# Substitutions in a minibinder against a mycobacterial serine/threonine protein kinase

The binder covered a sheet of strands on its target, a Mycobacterium serine/threonine protein kinase, along with neighboring loops and part of a helix. Two binder helices lay across this surface, where hydrophobic patches mingled with charged and polar side chains.

Target sequence: MLVVAASAAAAIAAPPAAGADPVVDLMGRLPPGYSESSCHSLDGPLADPGAIAMVECLANSLPGGPTGARYTLFRDTGTLENLFKAIHSHHFKAAACPGSGSTPASWTRPDGKPGGSIACGEVEGDIAAVMWTNDSGPLFALAQGGSETNNLPGPGVDGLWQWWSSSVLPV

Starting binder: QDDEDDEDDEDDEEVERRYKVLKRLFKITMTFYLEEELKGASDKEKEKLIKEFDKKMKLFKKYYKKNWGKKQ

Predicted starting complex, target first:
Amino acid sequence: MLVVAASAAAAIAAPPAAGADPVVDLMGRLPPGYSESSCHSLDGPLADPGAIAMVECLANSLPGGPTGARYTLFRDTGTLENLFKAIHSHHFKAAACPGSGSTPASWTRPDGKPGGSIACGEVEGDIAAVMWTNDSGPLFALAQGGSETNNLPGPGVDGLWQWWSSSVLPV
Amino acid sequence: QDDEDDEDDEDDEEVERRYKVLKRLFKITMTFYLEEELKGASDKEKEKLIKEFDKKMKLFKKYYKKNWGKKQ
């Protein structure tokens, strides 16, 4: 590339710009409500097979925020879809999210483009959880709340859904 | 040798609660991957995979203490 170029668009042709390593990219994709100390990355033997970045977070500070969450950026949608389906079928007591007639349900971005899938329900039988995918990543997220049966503080399913609807969906 | 502090009853209810939260999420996803690998595995391969899974759970505890324990 010569310095002489007067190409107007030369500075913006930046794929694969990823300007940052995958962990930084994933950190920029997290919902609002976390601080720098809330989340840490996992790598090596602790990472999901096929993940390009992974982050675990403790409590989200916004209303209805999960007490813990796991966020994974995958290279491709196939691995993400297999993970979502398997957890939904075998490790998740799924129920339709409020306002939805099915589980899992599709969600749509504010601009009208497809977002991914979402499921509400419980893990370990009665611990509130929400999980979703974002096709723009591809990203998988699994977030948990509380359980009255297990004396675990945190939001129930409805609280997690309100959090997701007000804090995750708009972004 | 001692597994110092992994169940040393520190009475730090909050530290234990946080650990349980993160461990649960980690275990759910890692259990899925283990179950997938176990399909079609021989008995010898299954033993190896289960031992590797157990090592991952122990390594996760070390990760938790490093990043979430008493440090900032």
């Amino acid at each position: 590339m010569l310095v002489v170029a007067a190409s107007a668009a030369a500075a913006i042709a930046a794929p694969p710009a990823a300007g940052a390593d995958p962990v930084v990219d994933l950190m920029g994709r997290l919902p609002p409500g976390y601080s720098e100390s809330s989340c840490h990355s996992l790598d090596g033997p602790l990472a999901d097979p096929g993940a390009i970045a992974m982050v675990e977070c403790l409590a989200n500070s916004l209303p209805g925020g999960p007490t813990g969450a796991r966020y994974t950026l995958f290279r491709d949608t196939g691995t993400l879809e297999n993970l979502f389906k398997a957890i939904h079928s075998h490790h998740f007591k799924a129920a339709a999210c409020p306002g939805s007639g099915s589980t899992p349900a599709s969600w749509t971005r504010p601009d009208g483009k497809p977002g991914g899938s979402i499921a509400c329900g419980e893990v370990e039988g009665d611990i509130a959880a929400v999980m979703w995918t974002n096709d723009s990543g591809p990203l998988f997220a699994l977030a948990q709340g509380g359980s009255e049966t297990n004396n675990l503080p945190g939001p129930g399913v409805d609280g997690l859904w309100q959090w997701w609807s007000s804090s995750v969906l708009p972004v | 040798q001692d597994d110092e502090d992994d169940e040393d009853d520190e009475d730090d209810e909050e530290v234990e609660r946080r650990y349980k939260v993160l461990k649960r999420l980690f275990k759910i996803t890692m259990t899925f991957y283990l179950e997938e690998e176990l399909k079609g595995a021989s008995d010898k391969e299954k033993e190896k995979l289960i031992k590797e899974f157990d090592k991952k759970m122990k390594l996760f505890k070390k990760y938790y203490k490093k990043n979430w324990g008493k440090k900032q």

Every structure and binding effect described here was computed, not measured. Each mutant was built from and compared with the parent, the best design at that point.

1. With phenylalanine 26 changed to glutamate in the binder's first helix, predicted binding was on par with the parent. The ring had rested on target Leu42 and Leu46, whereas glutamate formed a salt bridge with target Arg70. That pairing may have offset both the lost packing and the like charge of target Glu56 nearby.

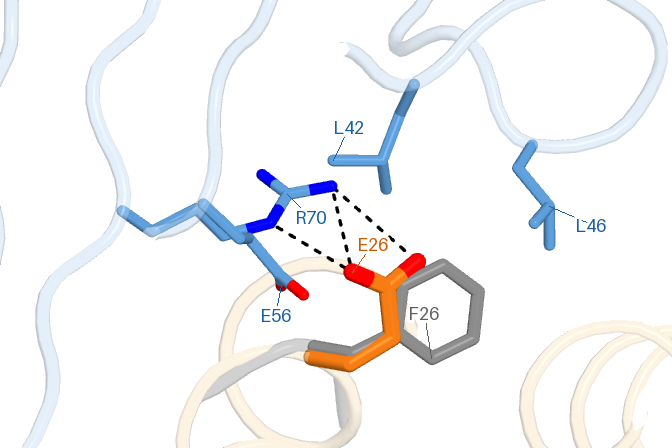
Phenylalanine 26 (old side chain, gray) to glutamate (new, orange), with target Leu42, Leu46, Glu56 and Arg70 in blue. Only one of the repeated predictions is pictured each time, with dashes for its possible hydrogen bonds; the discussion ignores those that don't recur across predictions.

2. Arginine 24 to proline, in the first helix, severely impaired predicted binding. Arginine had made a salt bridge with target Glu124 and a hydrogen bond to target Gln144; proline kept only the contact with target Ile127. Binder Lys27 took over the salt bridge, apparently to little avail, and proline may also have strained the helix.

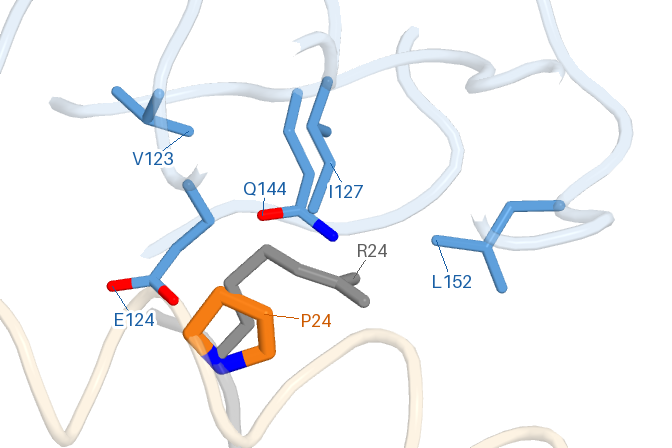
Arginine 24 to proline, with target Glu124, Ile127 and Gln144.

3. The model suggested that leucine 25 to tyrosine left affinity far lower than before. This first-helix leucine had nestled against target Gly68, Ala69, Arg70, Leu142 and Gln144. Tyrosine retained just Arg70 and Leu142, probably because its long, rigid ring could not settle as closely on the sheet.

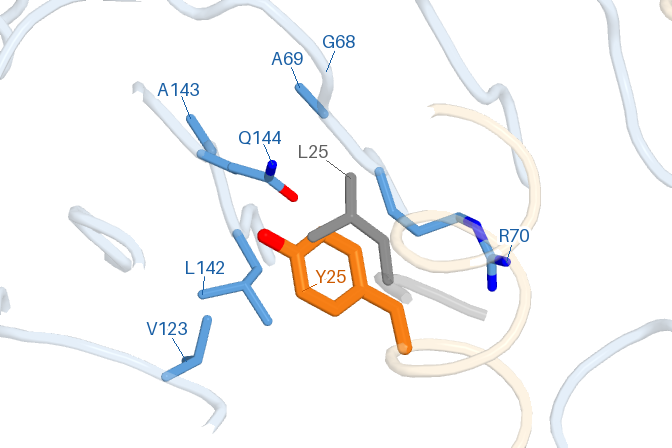
Leucine 25 to tyrosine, with target Gly68, Ala69, Arg70, Leu142 and Gln144.

4. Tryptophan 68 to glutamine, in the second helix, was a predicted loser for binding. The broad indole had covered target Ser38, Cys39, His40 and Leu58. Glutamine reached only His40, which binder Asn67 no longer touched. Its new hydrogen bond there seemed a poor exchange for the aromatic surface.

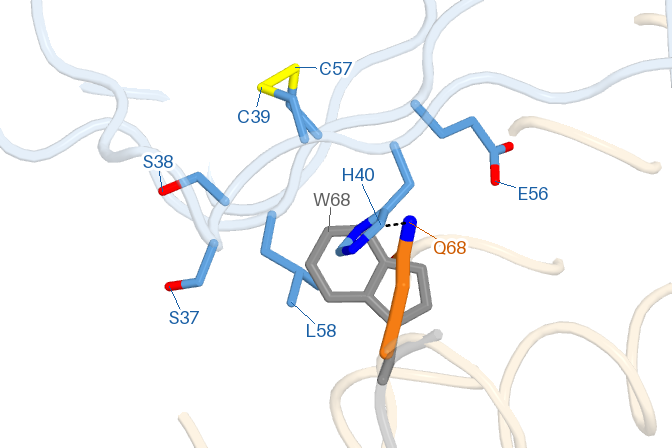
Tryptophan 68 to glutamine, with target Ser38, Cys39, His40 and Leu58.

5. As for lysine 56 to glutamate in the second helix, this mutant was predicted to bind worse. Both side chains merely grazed target Pro45 and Leu46, so the contacts did not explain the result. Extra negative charge may have been unwelcome near an acidic target.

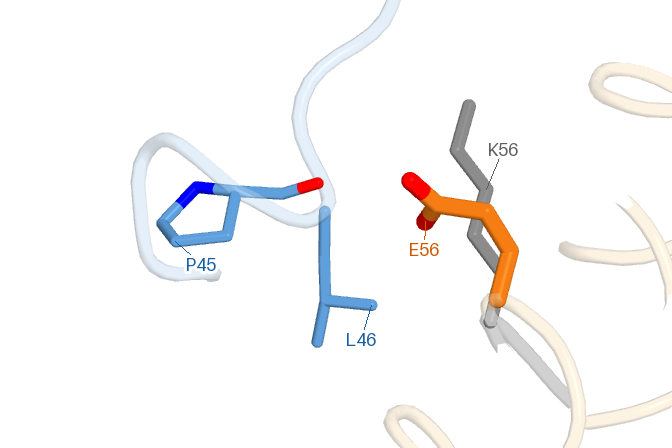
Lysine 56 to glutamate, with target Pro45 and Leu46.

6. With threonine 29 changed to glutamine in the first helix, modelled association was favored over the parent. Threonine had engaged only target Arg70. Glutamine hydrogen-bonded to target Asp48, Arg70 and Thr72 and lay against Arg70, Leu83 and Phe140, its length apparently serving both the polar and hydrophobic parts of the site. This mutant became the parent.

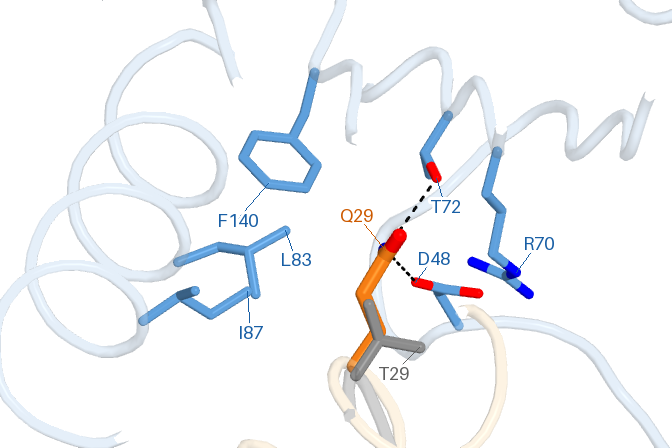
Threonine 29 to glutamine, with target Asp48, Arg70, Thr72, Leu83 and Phe140.

7. Introduced together, glutamine 29 to threonine and tyrosine 63 to tryptophan had little effect on predicted binding. Threonine surrendered glutamine's added contacts. On the second helix, tryptophan kept tyrosine's contacts with target Leu42 and Leu46, reached target His40 and Ser41, and hydrogen-bonded to the Ser41 backbone. Gain and loss plausibly cancelled, and the parent was retained.

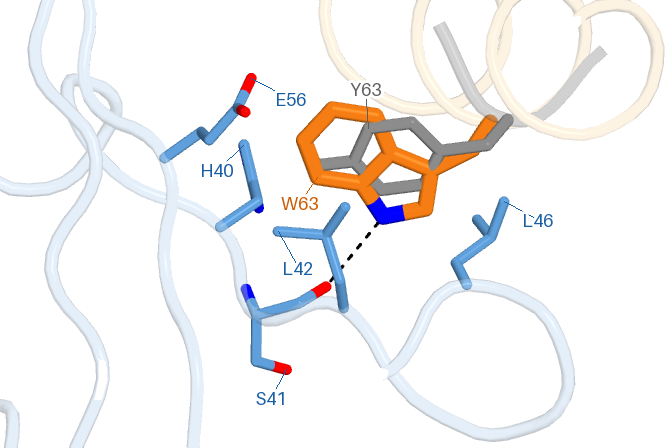
Tyrosine 63 to tryptophan, with target His40, Ser41, Leu42 and Leu46.

8. Glutamine 29 to methionine left computed affinity lower than before. Methionine preserved the packing against target Arg70, Leu83 and Phe140 but made none of the hydrogen bonds, suggesting that glutamine's amide mattered as well as its length.

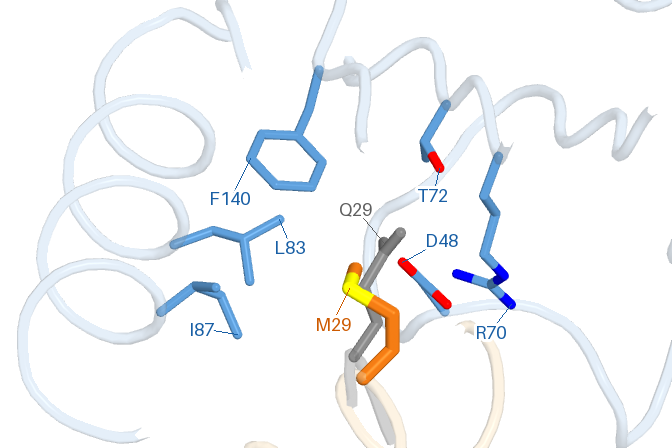
Glutamine 29 to methionine, with target Asp48, Arg70, Thr72, Leu83 and Phe140.

9. Phenylalanine 26 to valine was a heavy loser for predicted binding. Valine gave up the ring's packing on target Leu42 and Leu46, while binder Met30 and Phe60 lost touch with target Asp48 and Leu42, respectively. Unlike the earlier glutamate, this short side chain offered no salt bridge in return, which may explain the difference.

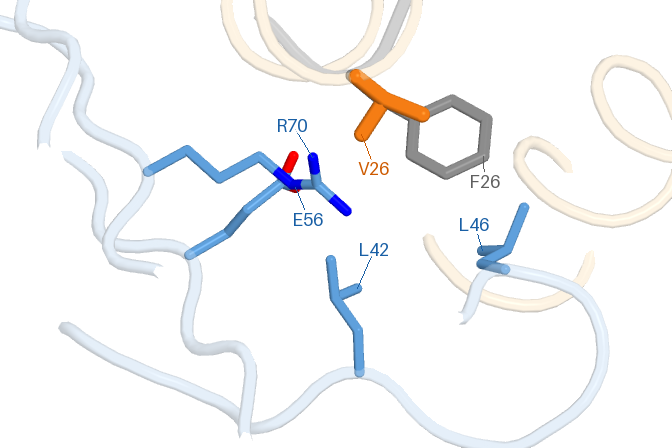
Phenylalanine 26 to valine, with target Leu42, Leu46, Glu56 and Arg70.

10. The mutant combining valine 21 to isoleucine with tyrosine 63 to valine was expected to bind about the same. On the first helix, isoleucine kept target Gln144 and added target Thr67. Binder Val63 held target Leu46 but lost Leu42, as did binder Phe26 and Phe60. The effects may have balanced, and neither substitution was kept.

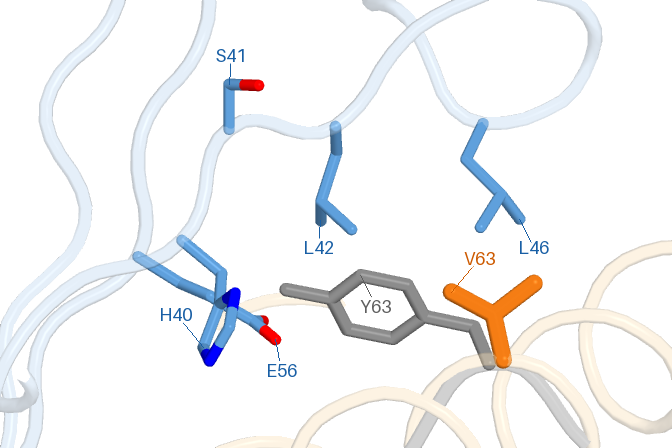
Tyrosine 63 to valine, with target Leu42 and Leu46.

11. For the binder carrying glutamine 29 to serine and leucine 59 to tyrosine, modelled association was disfavored. Serine hydrogen-bonded to target Asp48 and Arg70 but lost the Thr72 bond and glutamine's packing. On the second helix, tyrosine met target Pro45 and Leu46 as leucine had. Serine seemed the likelier cause, although it was not tested alone.

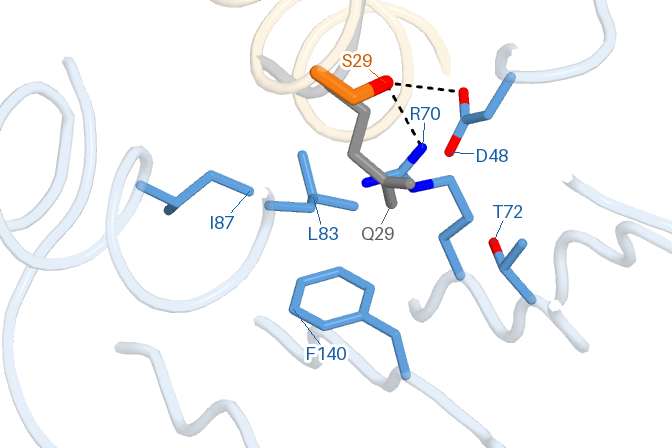
Glutamine 29 to serine, with target Asp48, Arg70, Thr72, Leu83 and Phe140.

12. Together, phenylalanine 32 to tyrosine and tyrosine 63 to tryptophan improved predicted binding. Binder Tyr32 stayed on the target helix at Leu83 and Ala86 but lost Asn82. Binder Trp63 again added target His40 and Ser41, including the backbone hydrogen bond, while binder Gln29 lost its bond to target Arg70. Mutant 7 hinted that tryptophan helped, but neither substitution was isolated here. Both passed into the new parent.

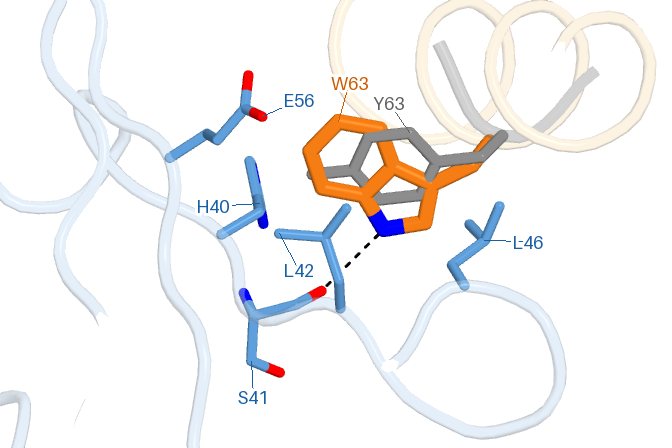
Tyrosine 63 to tryptophan, with target His40, Ser41, Leu42 and Leu46.

13. The model suggested that valine 21 to phenylalanine with arginine 24 to histidine left affinity much lower. Phenylalanine extended beyond target Gln144 to Ile127 and Leu152. Histidine still touched target Glu124 and Ile127 but lacked arginine's salt bridge and its hydrogen bond to Gln144. Losing these may have been costly, although the bulkier ring could also have contributed.

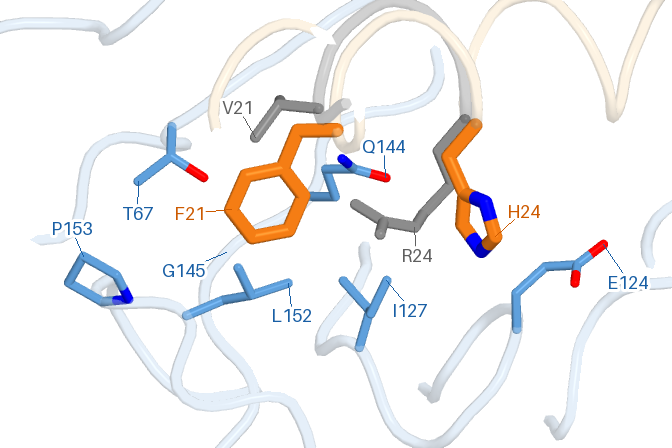
Valine 21 to phenylalanine and arginine 24 to histidine, with target Glu124, Ile127, Gln144 and Leu152.

14. Lysine 20 to arginine with tryptophan 68 to tyrosine was neutral for predicted binding. Neither residue at binder position 20 made a lasting target contact. Tyrosine still covered target His40 and Leu58, and traded a hydrogen bond to the target backbone at Ser37 for bonds at Ser38 and Glu56. Another aromatic ring thus seemed adequate, but the parent stayed unchanged.

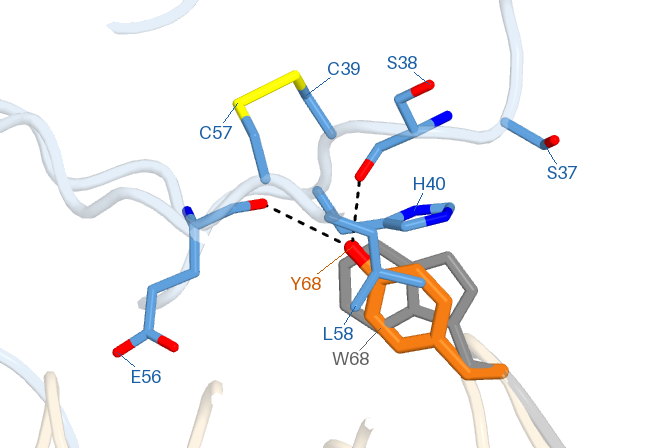
Tryptophan 68 to tyrosine, with target Ser37, Ser38, His40, Glu56 and Leu58.

15. The mutant pairing arginine 24 to glutamine with leucine 25 to glutamate was predicted to bind far worse. Glutamine hydrogen-bonded to target Gln144 and the Glu124 backbone but could form no salt bridge. Glutamate occupied much of leucine's site, bringing negative charge close to target Glu56. Either change, or both, could have been responsible.

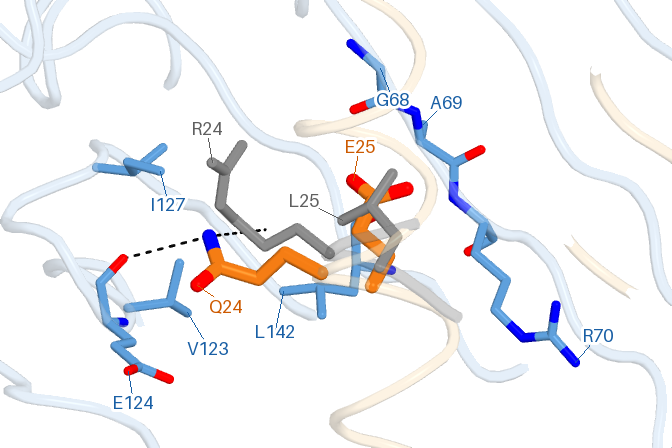
Arginine 24 to glutamine and leucine 25 to glutamate, with target Ala69, Arg70, Glu124 and Leu142.

16. With leucine 59 changed to glutamine and phenylalanine 60 to alanine, modelled association was strongly disfavored. Leucine had rested on target Pro45, and phenylalanine on target Leu42 and Glu56, whereas their replacements scarcely reached the target. The pair probably stripped too much hydrophobic surface from the second helix.

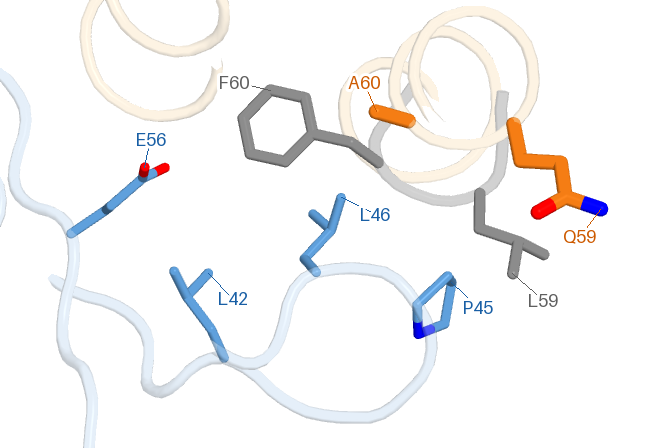
Leucine 59 to glutamine and phenylalanine 60 to alanine, with target Leu42, Pro45, Leu46 and Glu56.

The best design overall was mutant 12, which carried threonine 29 to glutamine, phenylalanine 32 to tyrosine and tyrosine 63 to tryptophan. It was predicted to bind better than the starting binder, and its interface was modelled with confidence.

Final binder: QDDEDDEDDEDDEEVERRYKVLKRLFKIQMTYYLEEELKGASDKEKEKLIKEFDKKMKLFKKWYKKNWGKKQ

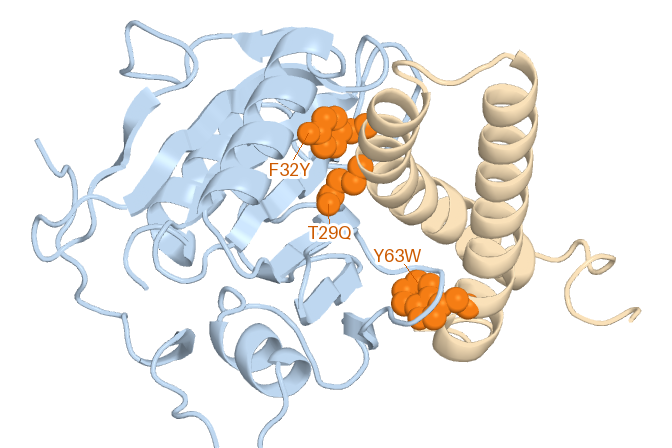
The final complex, with the target pale blue, the binder pale orange and the side chains that differ from the start as orange spheres.

On the binder's first helix, the predictions favored arginine at 24 to pair with target Glu124, leucine at 25 to fit the sheet, and glutamine at 29 to combine hydrogen bonding with packing. Position 26 accepted either phenylalanine or a salt-bridging glutamate. On the second helix, they favored hydrophobic side chains across 59 and 60, an aromatic ring at 68, and tryptophan at 63, which did best alongside Gln29 and Tyr32 of the first helix. They argued against proline at 24, tyrosine at 25, valine at 26, methionine at 29, glutamate at 56 and glutamine at 68, and against combinations that removed the positive charge at 24 or the hydrophobic bulk at 59 and 60.